# Side-chain replacements in a nanobody designed against a thioredoxin-like fold protein

A polar protein surface poses a chemical problem: its side chains are already well served by water, and a binder must compensate for each one it buries. The site considered here, on the thioredoxin-like fold domain-containing protein of *Sulfuriflexus mobilis*, spreads glutamines and charged residues across helices, strands and a loop, with a few apolar groups among them.

Target sequence, possibly one domain of the protein: MKLVLLLAGPYSSCVKTQQIWQETCTKQNIELEVIDLEHTQGQALADRLNLKSFPALILSQKVIAVGNPDKQKAEKIMAGLIANAAR

Starting nanobody (VHH) sequence: EVQLVESGGGLVQAGDSLRLSCTASGRTSSIKFMAWFRQAPGKEREFVSVISWSSGPTDYADSVRGRFSISADSAKNTVYLQMNSLKPEDTAVYYCAVLRLGTSTDTGGPVLKMHWGQGTQVTVSS

The two are predicted to dock like this:
């Protein structure tokens, strides 16, 4: 399973959110790629998925979550993803 | 690859000042941000400060705003954290982090990579 985090917004929010999702993914041995919306690759992904809210966590062309979670919320979202993958 | 080395930690008294340094080596031309985080015993790692490498804008956690100052010497690939008016609650391991541009394994396009130092201990006694 490989997740994509699409970042936009102020520097501090981006750094905090990347730290939280990276730690959450690392604990579960899940690969994470992080893309900045300012880059053309990020804009293309946002257009392809018709994204209106950021940051966005994406799995296989599907938006899983948006916003800047705290660690507890990110871990809850991750647990749900792992449970669904087991089905 | 980027390697980060923190220095400047130590034991100080409440009210003292301390300056932390973090030097990046390796693939440093792609650095976008450098940041400080900290982790106190039994607590979650928390954001302290960030600096934009190219343009210089900074931000701080509310708990340190007005007391801590982040700065950079890009010629030396070094970020500093000046910590003034230290309090016992500032006791933590301080981690340097860098966000740099890397390359996607799937698309070959640019992605953001986060690298961490090993940390430096700061202890503030009352």

All structures were computed, and changes in binding reflect a model's assessment of each interface rather than measurements. Numbering is sequential along each chain and follows no antibody scheme. In each round, a script made one replacement in the current lead, the best nanobody up to that point. Residues belong to the nanobody unless assigned to the target.

## 1. p.Pro110Ile

Pro110, in the CDR3 loop, rested against target His39 and was replaced with isoleucine. The predicted interaction between the target and the p.Pro110Ile variant benefited, and the variant became the current lead. Ile110 kept the histidine contact and added a backbone hydrogen bond to target Gln41. Unlike proline, isoleucine has a backbone NH and no ring restraining the chain, either of which may have allowed the new bond.

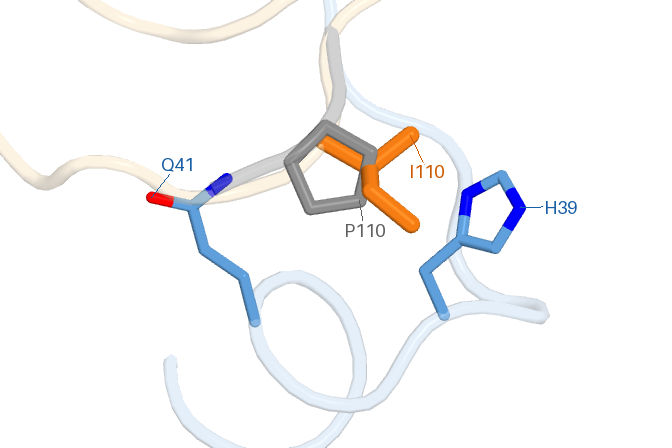
The p.Pro110Ile site, with the old side chain in gray, the new one in orange, and target His39 and Gln41 in blue. These views use one predicted model apiece and draw its polar contacts as dashes; the description keeps to bonds found in a majority of the models.

## 2. p.Thr107Lys

Lysine replaced CDR3 Thr107, a hydrogen-bond partner of target Gln41. The computed outcome of p.Thr107Lys was a large loss of binding, and threonine was retained. The variant could not be placed reliably on the target, so its contacts were unknown. A long, charged side chain plausibly could not reproduce the short-range bond made by threonine.

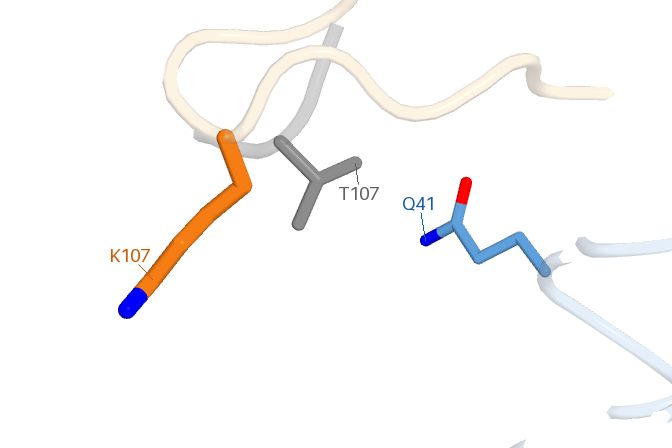
The p.Thr107Lys site beside target Gln41.

## 3. p.Ser104Glu

Ser104 of CDR3, hydrogen-bonded to target Glu33, was changed to glutamate. On this prediction, p.Ser104Glu would make binding much weaker, and the current lead stood. No dependable bound arrangement emerged. The likely cost was the exchange of a small hydrogen-bond donor for a larger group, perhaps compounded by repulsion between two carboxylates.

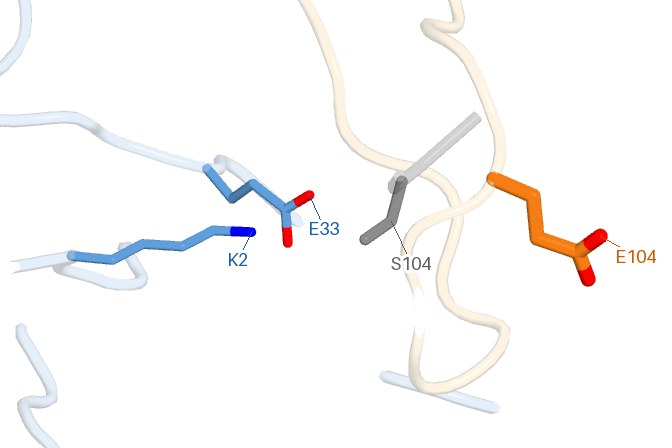
The p.Ser104Glu variant laid onto the earlier design's pose, with target Lys2 and Glu33.

## 4. p.Thr105Asn

Asparagine took the place of CDR3 Thr105, which only grazed target Glu33. The modelled interaction with the target was essentially unaffected, and p.Thr105Asn was not carried forward. Asn105 remained just as peripheral, while neighboring Asp106 came near the similarly charged target Glu31. Neither side chain at position 105 appeared to contribute much.

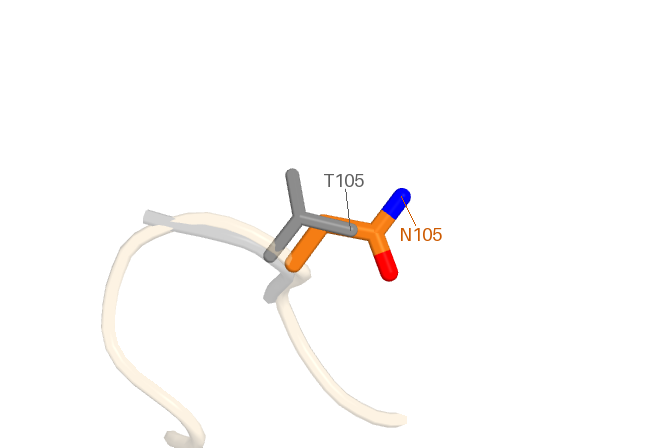
The p.Thr105Asn site, with no target residue near enough to be drawn.

## 5. p.Ser52Asp

Ser52, in CDR2, made marginal contact with target Tyr11 and was replaced with aspartate. The predicted outcome was no real change in binding, so serine stayed. Asp52 likewise scarcely reached the tyrosine. At the rim of an interface, a new charge can remain hydrated, which may explain why this one was tolerated.

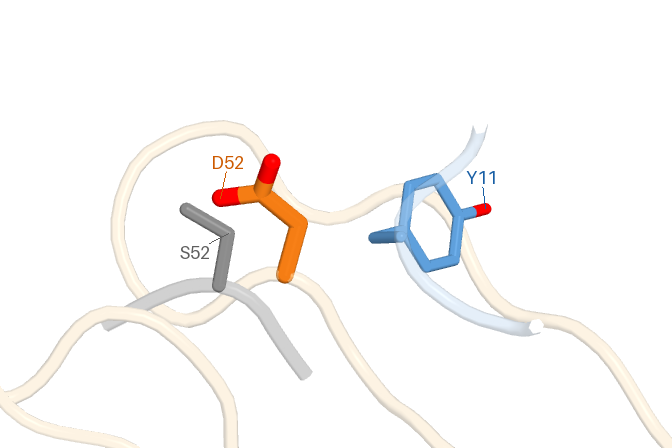
The p.Ser52Asp site with target Tyr11.

## 6. p.Met114Asn

CDR3 Met114, which lay against target Gln19, was exchanged for asparagine. According to the model, p.Met114Asn would weaken binding greatly, and it was set aside. The complex was too uncertain for contacts to be assigned. Although an amide can in principle pair with glutamine, the shorter, polar asparagine probably could not supply the packing that methionine had provided.

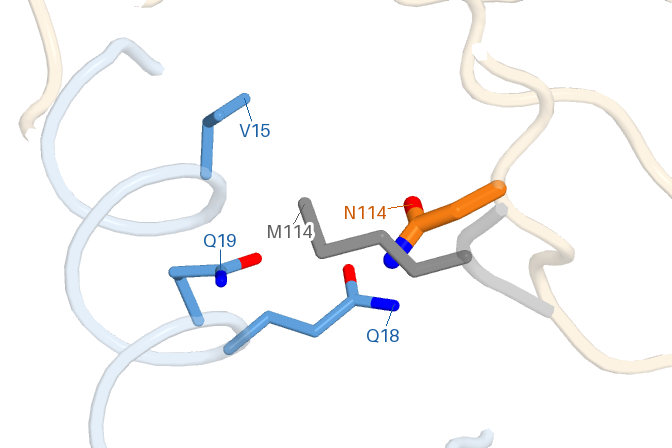
The p.Met114Asn site with target Val15, Gln18 and Gln19.

## 7. p.Leu112Ile

Isoleucine replaced CDR3 Leu112, which packed against target Val34 and used its backbone to hydrogen-bond to both target Gln18 and the main chain of that valine. The computed interaction between the target and the p.Leu112Ile variant improved, making it the current lead.

Ile112 preserved all of these contacts. Elsewhere, Met114 took over from Leu99 in packing against target Gln18, and framework Glu44 came near target Glu23, a like charge. Branching at the β-carbon favors an extended backbone, so isoleucine may have steadied the pairing with the target strand, although the contacts alone did not explain the gain.

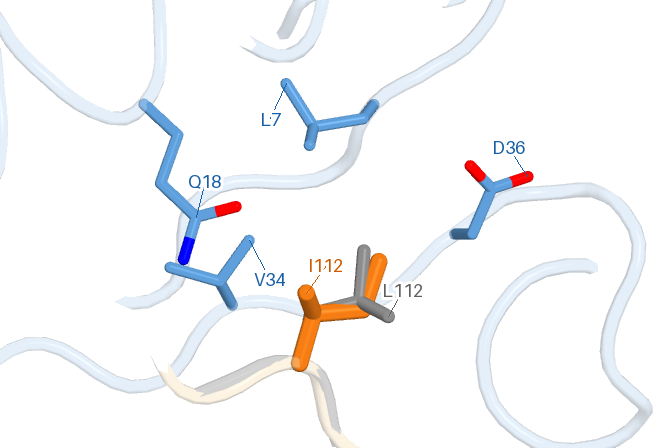
The p.Leu112Ile site among target Leu7, Gln18, Val34 and Asp36.

## 8. p.Asp59Val

Asp59 of CDR2, which both touched and hydrogen-bonded to target Ser12, was changed to valine. The modelled outcome was a severe loss of binding, and aspartate was kept. The prediction did not settle on a trustworthy complex. Valine's side chain cannot accept a hydrogen bond and presumably left the target hydroxyl without its partner.

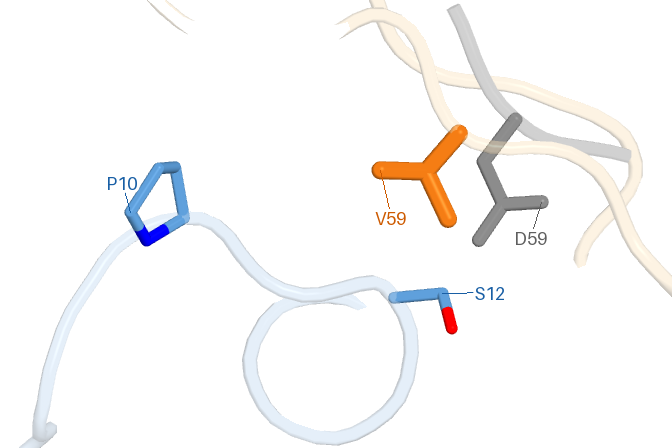
The p.Asp59Val site with target Pro10 and Ser12.

## 9. p.Met114Phe

Met114, now packed against target Gln18 and Gln19, was replaced with phenylalanine. On this prediction, p.Met114Phe would make binding far weaker, and it was not adopted. Phe114 still met both glutamines, but CDR2 Pro57 lost its packing and backbone hydrogen bond with target Tyr11, and Glu44 moved away from target Glu23. The rigid ring may have shifted the whole nanobody, preserving local contacts at the expense of distant ones.

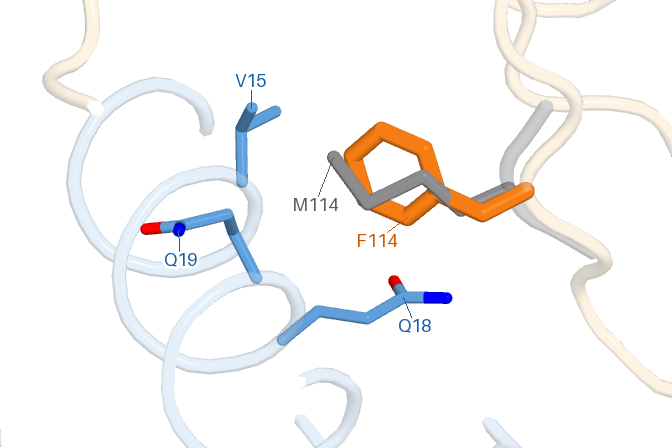
The p.Met114Phe site with target Val15, Gln18 and Gln19.

## 10. p.Val50Leu

Leucine was introduced at CDR2 Val50, which sat against target Tyr11 and Ser12. The predicted interaction with the target suffered, and valine remained. Leu50 touched the same residues, but Pro57 and Thr58 lost their backbone hydrogen bonds to target Tyr11, and Pro57 no longer packed against it. The longer side chain probably held this stretch of CDR2 away from the tyrosine.

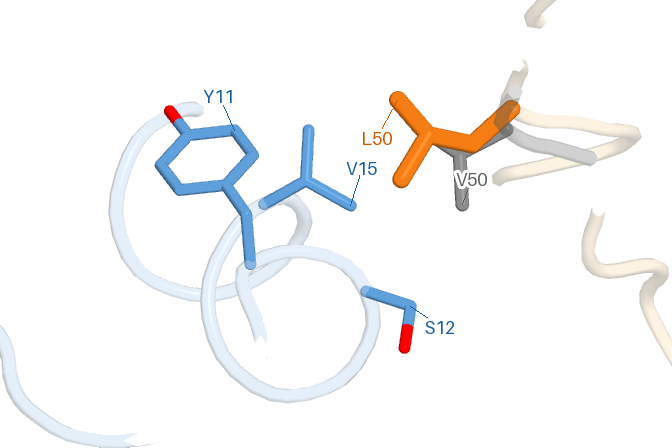
The p.Val50Leu site facing target Tyr11, Ser12 and Val15.

## 11. p.Asp59Thr

Asp59, the CDR2 hydrogen-bond partner of target Ser12, was replaced with threonine. The computed outcome of p.Asp59Thr was a large loss of binding, leaving the current lead unchanged. Thr59 touched the serine without bonding to it. Val50 and CDR1 Phe33 lost contact with target Tyr11, Phe33 met target Pro10 instead, and Glu44 drew away from target Glu23. Together with the valine result, this suggested a need for aspartate's carboxylate that a β-branched residue could not meet, even with a hydroxyl.

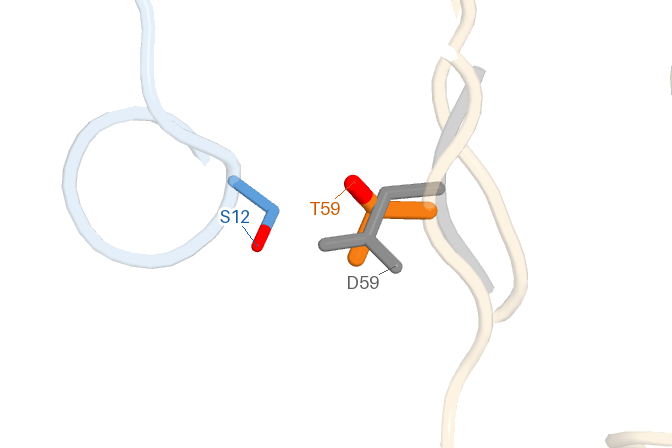
The p.Asp59Thr site beside target Ser12.

## 12. p.Ser104Tyr

Tyrosine replaced Ser104, the CDR3 residue hydrogen-bonded to target Glu33. By the model's estimate, p.Ser104Tyr would make binding much weaker, and serine was retained. No reliable binding geometry was obtained. Tyrosine is neutral and has a hydroxyl, yet it fared poorly as glutamate had, pointing to size as a likely shared difficulty.

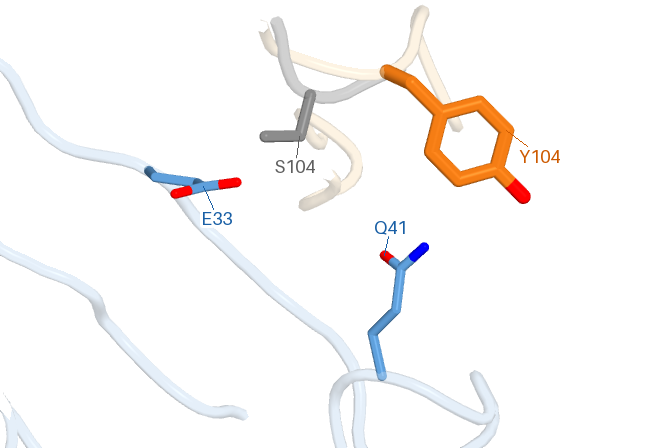
The p.Ser104Tyr site with target Glu33 and Gln41.

## 13. p.Thr58Tyr

CDR2 Thr58, whose backbone hydrogen-bonded to target Tyr11, was changed to tyrosine. The modelled interaction between the target and this variant suffered badly, and the replacement was dropped. Tyr58 made no persistent contact with the target, and target Tyr11 also lost its packing with Val50 and its bond to the Pro57 backbone. The bulky ring may have disturbed the loop shape on which these contacts depended.

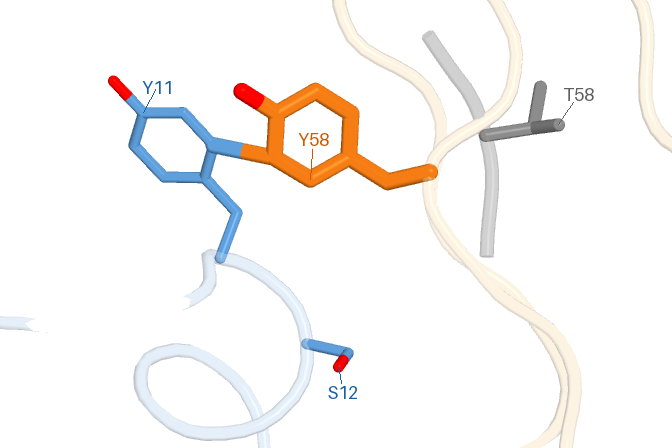
The p.Thr58Tyr site with target Tyr11 and Ser12.

## 14. p.Pro57Ser

Serine replaced CDR2 Pro57, which engaged target Tyr11 through packing and a backbone hydrogen bond. The predicted outcome of p.Pro57Ser was a gain in binding, and the variant became the current lead. Ser57 kept the backbone bond and traded the packing for a side-chain hydrogen bond to the same tyrosine. That added bond, perhaps helped by a less constrained backbone, probably accounted for the gain.

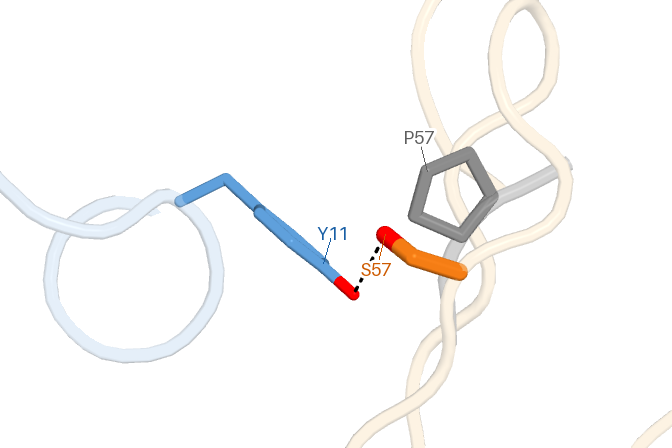
The p.Pro57Ser site beside target Tyr11.

## 15. p.Met114Thr

Met114 of CDR3, in contact with target Gln18 and Gln19, was exchanged for threonine. On this prediction, p.Met114Thr would weaken binding sharply, so methionine stayed.

Thr114 hydrogen-bonded to target Gln18 but no longer packed against either glutamine. Phe33 gained contact with target Pro10, and framework Phe47 with target Ser12 and Val15, whereas Val50 and Ser57 lost their hold on target Tyr11. Taken with asparagine and phenylalanine, the result suggested that methionine's length and flexibility helped to seat the nanobody.

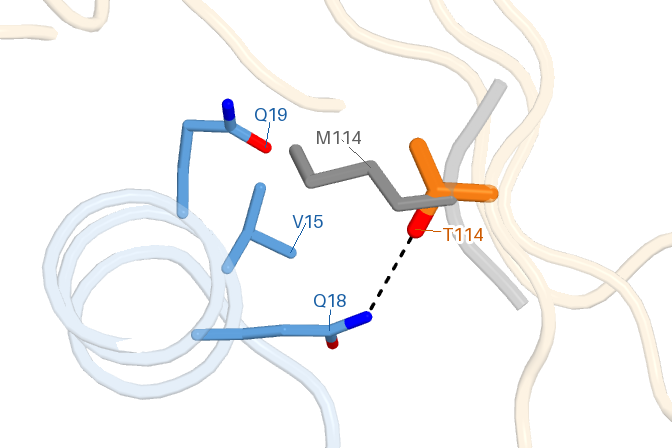
The p.Met114Thr site with target Val15, Gln18 and Gln19.

## 16. p.Gly109Leu

Leucine replaced CDR3 Gly109, which only brushed target Gln41. The computed interaction with the target suffered, and glycine was kept. Leu109 packed against the glutamine and Ile112 regained packing with target Val34, but the hydrogen bond from Thr107 to target Gln41 disappeared. The added apolar contact apparently did not repay the loss of that bond, or of glycine's conformational freedom.

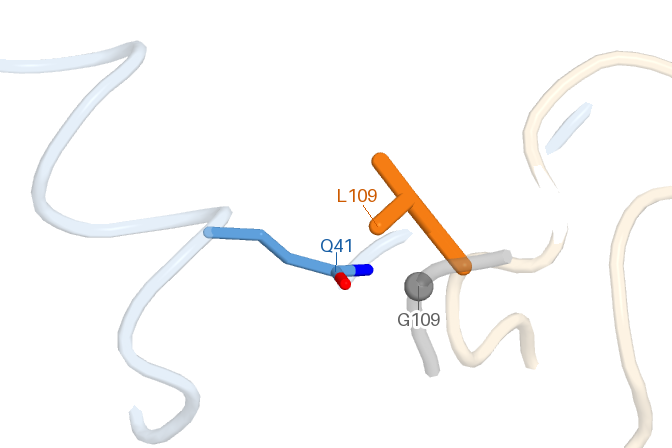
The p.Gly109Leu site beside target Gln41.

## 17. p.Thr58Gln

Thr58 of CDR2, bonded through its backbone to target Tyr11, was replaced with glutamine. The modelled outcome was no appreciable change in binding, and the current lead stood. Gln58 preserved the backbone bond, and Ser57 gained packing against the tyrosine. The position seemed to act through its main chain, tolerating a flexible polar side chain where an aromatic ring, in an earlier lead, had been disruptive.

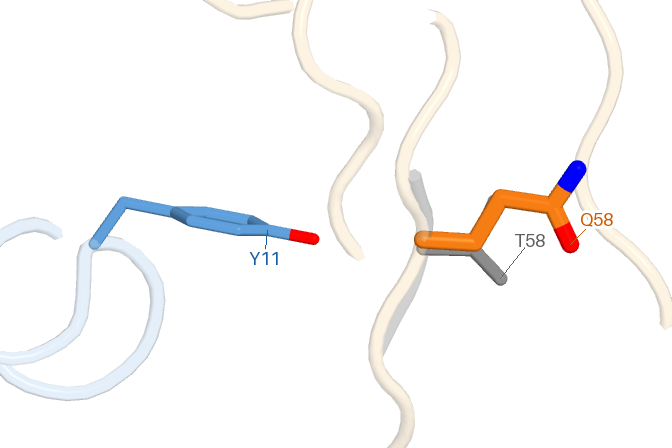
The p.Thr58Gln site with target Tyr11.

## 18. p.Ser104Tyr

Ser104, still hydrogen-bonded to target Glu33, was again changed to tyrosine, this time in the lead carrying Ser57. On this prediction, p.Ser104Tyr would once more make binding far weaker, and it was rejected. The variant's position on the target was again uncertain. The improvement in CDR2 evidently could not offset a probable steric mismatch in CDR3.

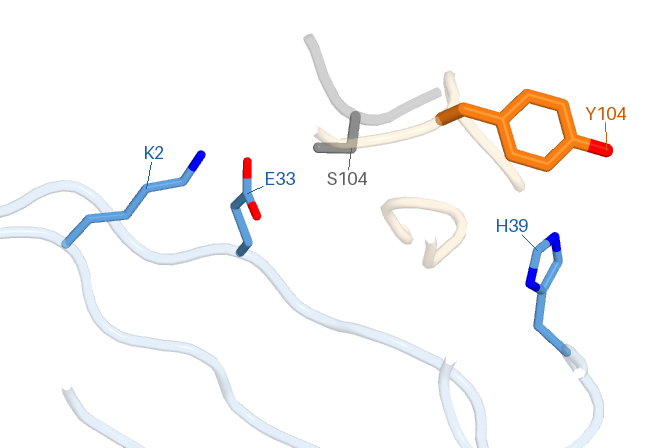
The p.Ser104Tyr site with target Lys2, Glu33 and His39.

## The resulting design

The best design was the lead established in round 14, which combined p.Pro110Ile, p.Leu112Ile and p.Pro57Ser. Its predicted binding was far better than that of the starting nanobody, and its interface was modelled with confidence.

Final nanobody sequence: EVQLVESGGGLVQAGDSLRLSCTASGRTSSIKFMAWFRQAPGKEREFVSVISWSSGSTDYADSVRGRFSISADSAKNTVYLQMNSLKPEDTAVYYCAVLRLGTSTDTGGIVIKMHWGQGTQVTVSS

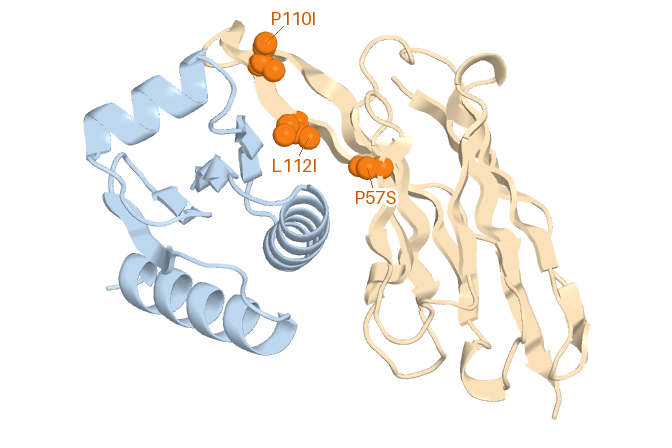
The whole final complex, with the target in pale blue, the nanobody in pale orange, and side chains that differ from the start as orange spheres.

## What the predictions favored at this site

In CDR3, the predictions favored isoleucine at positions 110 and 112, where packing accompanied backbone hydrogen bonds. In the final model, Ile110 lay against target His39 and bonded to target Gln41, while Ile112 lay against target Asp36 and bonded to target Gln18 and Val34. Small hydroxyl side chains were preferred at 104 and 107, facing target Glu33 and Gln41, respectively. At 114, flexible methionine suited target Gln18 and Gln19 far better than the shorter polar or aromatic alternatives tested.

In CDR2, the favored arrangement enclosed target Tyr11 and Ser12 with a compact valine at 50, a hydrogen-bonding serine at 57, an undisturbed backbone at 58 and aspartate at 59. Phe33, Phe37, Phe47, Leu99 and Trp116 added packing along the target's helical surface, but were never varied.

The predictions argued against larger side chains at 50, 104, 107 and 109, tyrosine at 58, and removal of the carboxylate at 59. Polar exchanges at the peripheral positions 52 and 105 made little difference. Several unfavorable replacements kept or added local contacts while loosening CDR2 from target Tyr11, so the models favored side chains that fitted their own position and also left the contacts around that tyrosine intact.